The starting design is a 93-residue minibinder directed at the hydrogenase maturation factor HypC of Escherichia coli.

Target sequence: CIGVPGQIRTIDGNQAKVDVCGIQRDVDLTLVGSCDENGQPRVGQWVLVHVGFAMSVINEAEARDTLDALQNMFDVEPDVGALLYGEEK

Starting sequence: SPEADANLTPAELKEAMKDLKKEHKRTAKFFNSLGPEKYFPKEDVRELKKDQKMILKILNAPKLWSRVMLRYLRHNVNFTKKLAAMILKARAQ

Here is the predicted structure of the unmutated complex.
């Protein structure tokens, strides 16, 4: 499926535990970095997660808007929306 | 900038989605040509290729277009570019 918003809970090096809709996932932060531009660890920040990577950093409002948009797509176009949660129901 | 997309007019949104479609097609074609299954797990490559098709379906469905969807799809296209860059870096070593 395409990337899904999640909140970073813990970081160890470039690996993170990310909460994706209540399920913790192991996520590689290599593409976004484990610290922001101010040198602060990204714990508590939101990312788009896909294939075990953090794709990009997003803020909480964007995360919420994205989840709403993906849910709406699932409701309007069920065959496209089904890809949000994997291959098959 | 994601903030710049928040102020697009409907005409500007439509143009941005058309531009993103072209960019997506070029990026996906390039990534697939690099033999990504040699660098990433096969199941992940299968997922990425399914995503390429889904992204294109959204880009061909104007009823799904919005500023939020534009920003989201840009994240996805940029991700494909980053994965391609990882492959190119691996080849240089």

The binder meets HypC mainly through its third and fourth helices. On helix 3, D51 hydrogen-bonds to target H50 and the backbone of target I2, while M54 and I58 rest against target V80. In the connecting loop, K63 forms a salt bridge with target E77. Helix 4 places Y72 among target I2, G3, L48, T66 and L70, and F79 against target L31, H50, V51, F53 and M55.

All structures and changes in binding described here are computed, and none is measured. Each variant is made from, and compared with, the best design so far, called the incumbent.

## Variant 1

With E to A at position 15 and M to R at position 86, predicted affinity increases slightly. On helix 4, M86 lay against target L31 and F53, whereas R86 hydrogen-bonds to target T30, exchanging nonpolar contact for a polar one. Position 15, on helix 2, has no stable contact with HypC in either form. Neither substitution is isolated, and both are carried forward.

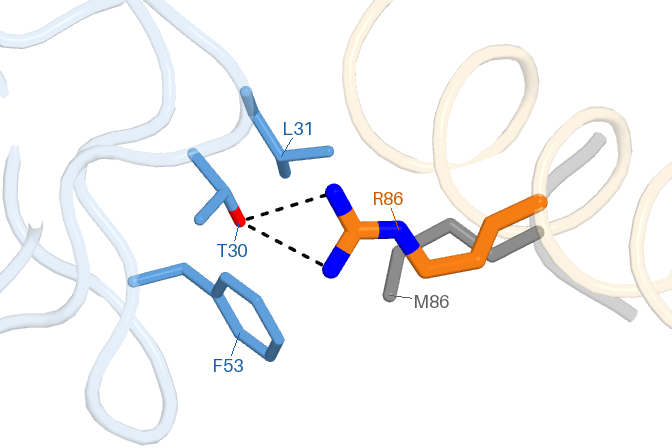
M to R at position 86, with the old side chain gray, the new one orange, and target T30, L31 and F53 blue. Each close-up shows one of several predicted models, with close polar atoms joined by dashes; only those that persist from model to model count as bonds in the text.

## Variant 2

Combining D to T at position 44, M to I at position 69 and H to D at position 75 leaves predicted affinity about the same. Binder T44 still touches target V51, and I69 reaches target A69 as well as M73. The shorter D75 keeps the hydrogen bond to target S56 but loses target I58 and E62. These losses may be minor or offset, and the incumbent stays.

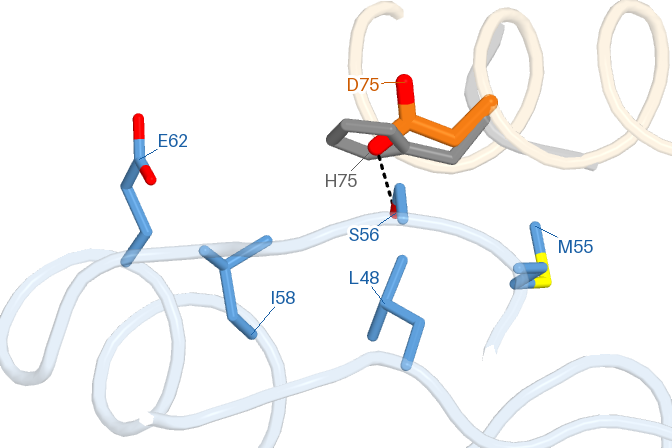
H to D at position 75, with target L48, M55, S56, I58 and E62.

## Variant 3

The substitutions are D to E at position 19, N to S at position 60 and L to F at position 64, and predicted affinity is essentially unchanged. The first two positions do not engage HypC. In the binder loop, F64 meets target M73, V76 and E77 just as leucine did, suggesting that either hydrophobic side chain serves. Nothing is retained.

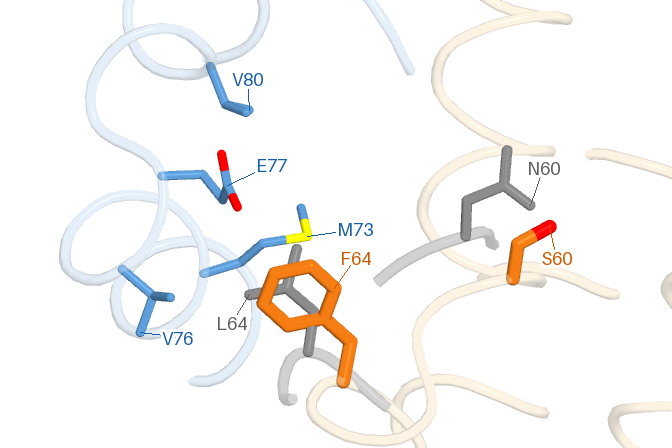
L to F at position 64 and N to S at position 60, with target M73, V76, E77 and V80.

## Variant 4

After D to T at position 44, L to F at position 64 and H to S at position 75, predicted affinity holds steady. Binder T44 keeps target V51, and F64 keeps target M73 and V76. The small S75 only grazes HypC and forfeits the histidine's hydrogen bonds to target S56 and E62. As in variant 2, a well-connected histidine appears replaceable. The incumbent remains.

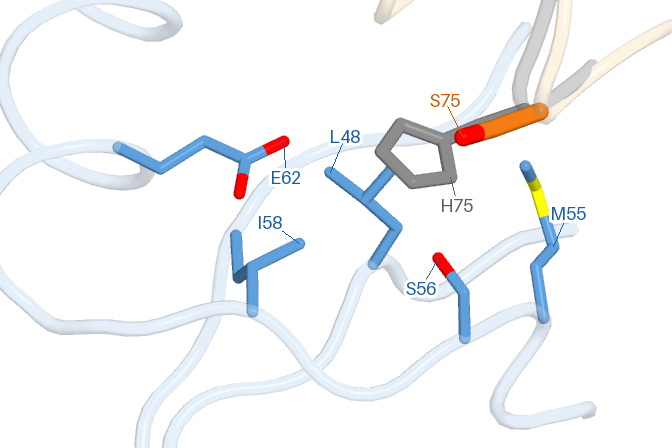
H to S at position 75, with target L48, M55, S56, I58 and E62.

## Variant 5

This variant carries M to Y at position 54, I to Y at position 58, K to F at position 82 and R to H at position 86, and predicted affinity decreases sharply. In the incumbent, binder M54 and I58 touch target V80 and M73 respectively, while K82 hydrogen-bonds to the target M55 backbone and R86 to target T30. The variant cannot be placed reliably on HypC, so its contacts are unknown. Crowding by the new rings or loss of those bonds could be responsible, and the set is discarded.

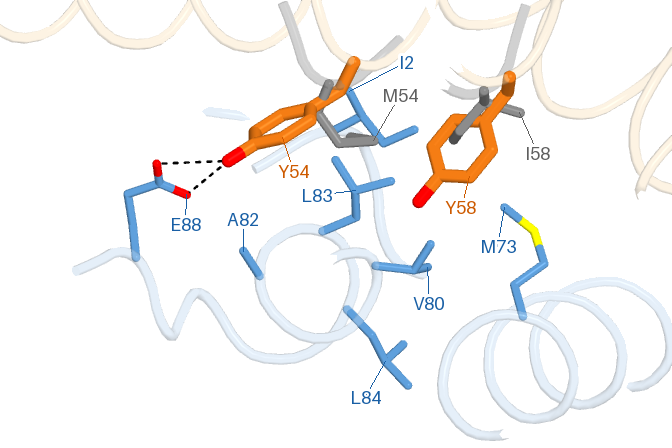
M to Y at position 54 and I to Y at position 58, with target residues including I2, M73, V80 and L83.

## Variant 6

Pairing M to F at position 54 with M to I at position 69 makes no appreciable difference to predicted affinity. Binder F54 extends beyond target V80 to I2, M73, L83 and L84, while binder position 69 shifts from target M73 to A69. This hydrophobic patch seems to have room for a ring, but the wider contact brings no net benefit here. Neither substitution is kept.

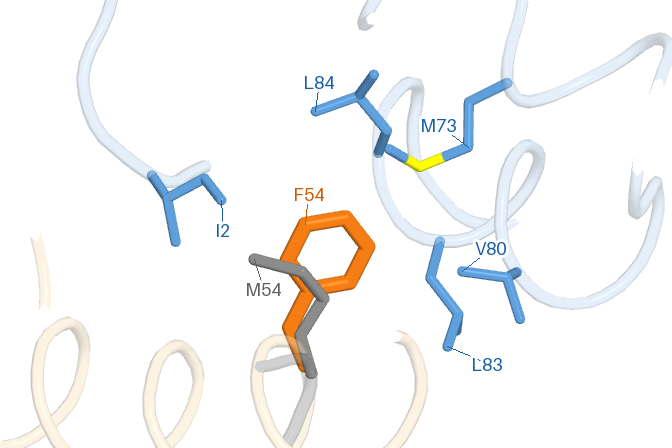
M to F at position 54, with target I2, M73, V80, L83 and L84.

## Variant 7

With V to T at position 68, Y to M at position 72, K to T at position 82 and L to M at position 83, predicted affinity decreases greatly. Binder M72, lacking tyrosine's ring and hydroxyl, loses target L48 and the hydrogen bond to the target G3 backbone. The short T82 no longer bonds to the target M55 backbone. Binder T68 still touches target D65, and position 83 stays marginal. Positions 72 and 82 are therefore the likelier causes, though neither is isolated. The incumbent stands.

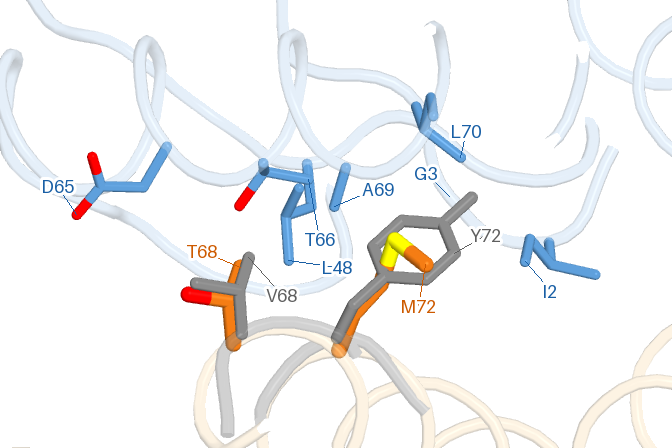
Y to M at position 72 and V to T at position 68, with target residues including I2, G3, L48 and D65.

## Variant 8

Together, K to M at position 63, R to N at position 71, K to L at position 82 and R to A at position 86 produce a large decrease in predicted affinity. Four positive charges go, along with salt bridges to target E77 and E62 and hydrogen bonds to target T30 and the M55 backbone. Of the new residues, only M63 stays in steady contact, with target V76 and E77. Poorer charge complementarity with this acidic target plausibly contributes, and the variant is dropped.

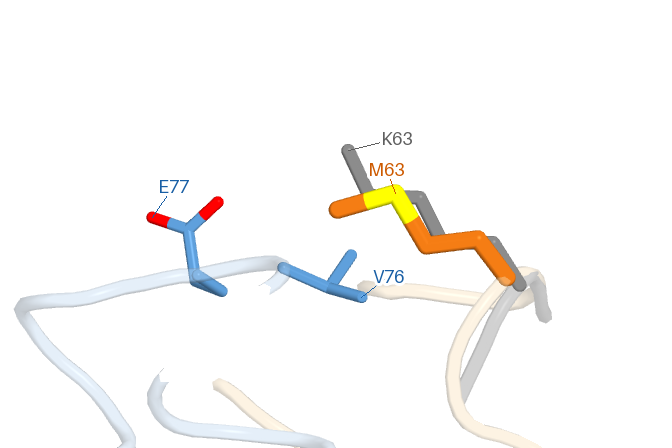
K to M at position 63, with target V76 and E77.

## Variant 9

This variant carries D to S at position 51, L to F at position 64 and V to T at position 68, and predicted affinity increases. Binder S51 keeps the hydrogen bond to target H50, nestles against that residue and adds a bond to the target C1 backbone, while giving up target I2. A small neutral hydroxyl may fit there at a lower cost in shed water than a carboxylate. Binder F64 touches target M73 and V76 but brought no evident gain earlier, and T68 retains target D65. Serine is thus a plausible but unproven cause. All three enter the incumbent.

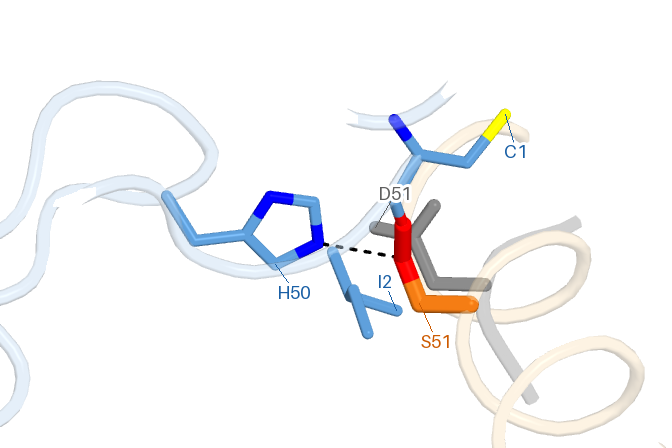
D to S at position 51, with target C1, I2 and H50.

## Variant 10

Following K to L at position 49 and K to R at position 81, predicted affinity stays level. Although these positions lie on helices 3 and 4, neither engages HypC steadily before or after, which may explain their tolerance. The pair is not adopted.

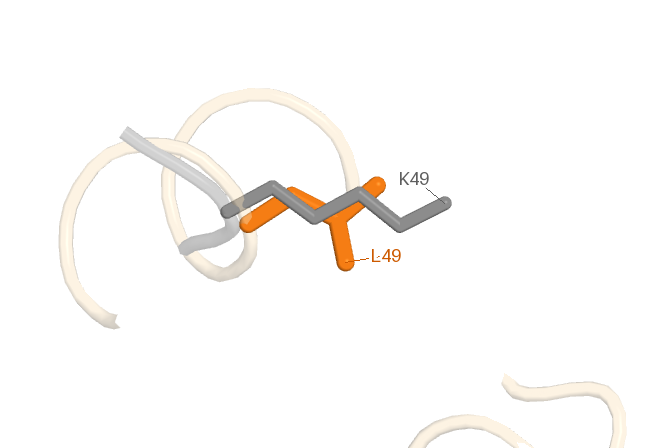
K to L at position 49, with no target residue near enough to draw.

## Variant 11

The substitutions are H to F at position 24, F to H at position 30, N to S at position 60 and T to Y at position 80, and predicted affinity increases slightly. Spread over helices 2, 3 and 4, none of these residues makes lasting contact with HypC in either form. Elsewhere, binder I55 loses target I2. The contacts do not explain the gain, though an effect on the binder's own fold is possible. All four are carried forward.

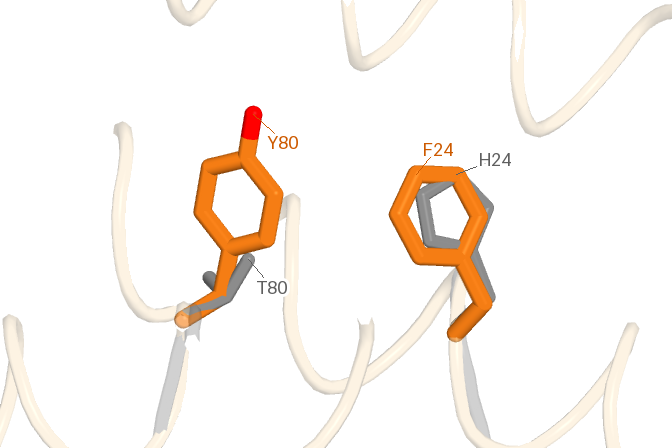
H to F at position 24 and T to Y at position 80, with no target residue near enough to draw.

## Variant 12

Combining F to L at position 64, R to M at position 86 and R to K at position 91 scarcely moves predicted affinity. Binder L64 keeps target M73 and E77 but loses V76 and V80. Binder M86 trades the bond to target T30 for contact with L31 and F53, and position 91 stays off the interface. This cautions against crediting arginine for the gain in variant 1. The incumbent is retained.

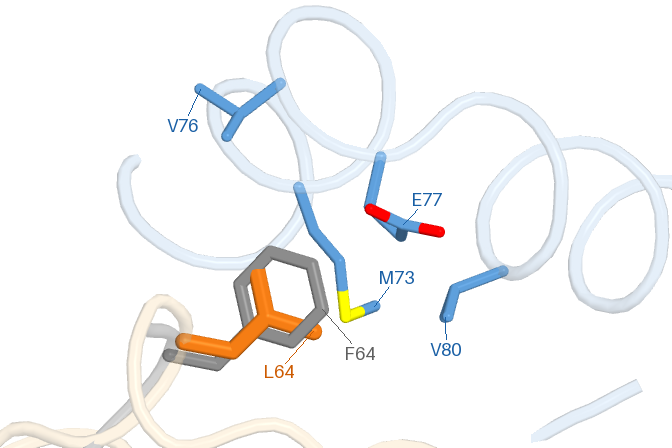
F to L at position 64, with target M73, V76, E77 and V80.

## Variant 13

With F to V at position 40 and K to M at position 50, predicted affinity decreases. Binder F40 reached target F53 from a loop, a contact the smaller valine loses. On helix 3, K50 lay against target C1, which M50 only brushes. Nearby, binder S51 and M54 lose packing against target H50 and C1 respectively, and the bond from R86 to target T30 also disappears. Loss of the aromatic pairing or a looser fit around target C1 could account for the result. Neither substitution is kept.

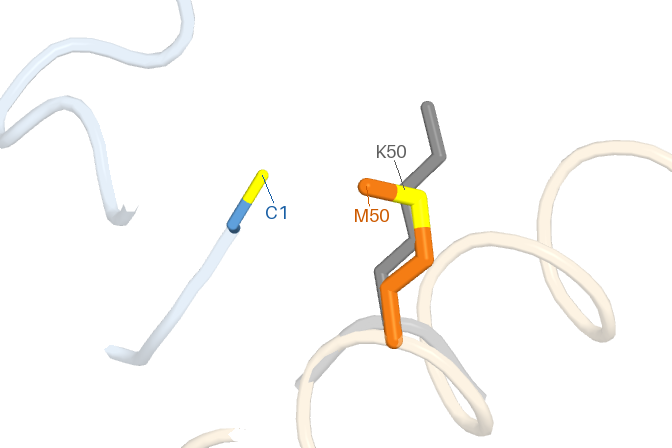
K to M at position 50, with target C1.

## Variant 14

After F to L at position 64, K to L at position 81 and R to M at position 86, predicted affinity is much the same. Binder L64 keeps target M73, V76 and E77 but not V80, and position 81 remains out of contact. Binder M86 again meets target L31 and F53 in place of T30, suggesting that the two arrangements are comparable. The incumbent stays.

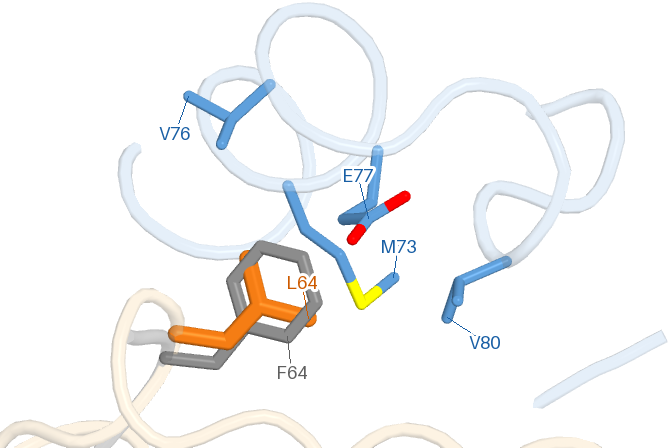
F to L at position 64, beside target M73, V76, E77 and V80.

## The resulting design

The best design overall is variant 11, which also carries the substitutions of variants 1 and 9. Its predicted affinity is far above that of the starting design, and its interface is modelled with confidence.

Final sequence: SPEADANLTPAELKAAMKDLKKEFKRTAKHFNSLGPEKYFPKEDVRELKKSQKMILKILSAPKFWSRTMLRYLRHNVNFYKKLAARILKARAQ

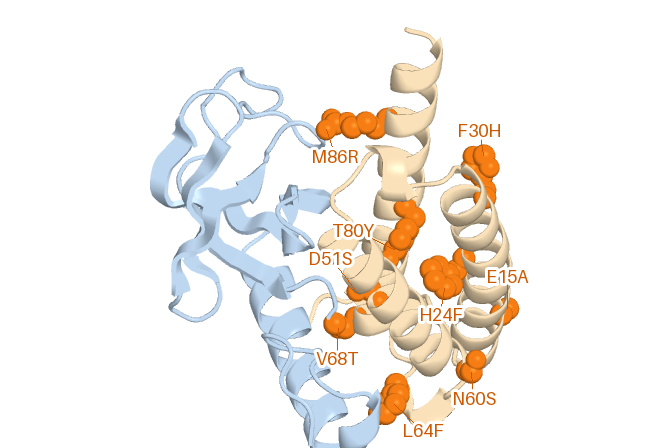
The final complex, with the target pale blue, the binder pale orange and side chains that differ from the start as orange spheres.

The predictions favor a binder with hydrophobic anchors and well-placed polar groups. On helix 4, Y72 supplies a ring against target I2, L48 and L70 and a hydrogen bond to the target G3 backbone. Binder F79 covers the patch around target F53, although it was never varied. Binder positions 54, 58 and 64 present hydrophobic side chains to target M73 and V80, with methionine or phenylalanine accepted at 54 and leucine or phenylalanine at 64.

Around these, the favored design has a small hydroxyl at position 51 for target C1 and H50, an aromatic ring at 40, lysine at 50, and positive charges at 63 and 71 opposite target E77 and E62. Binder K82 reaches the target M55 backbone and was replaced in every large predicted loss, though never alone. Binder positions 44, 75 and 86 appear more flexible. On the evidence of combined substitutions, the predictions argue against removing Y72 and K82, stripping the basic residues together, replacing F40 and K50, or introducing several bulky rings into the interface at once.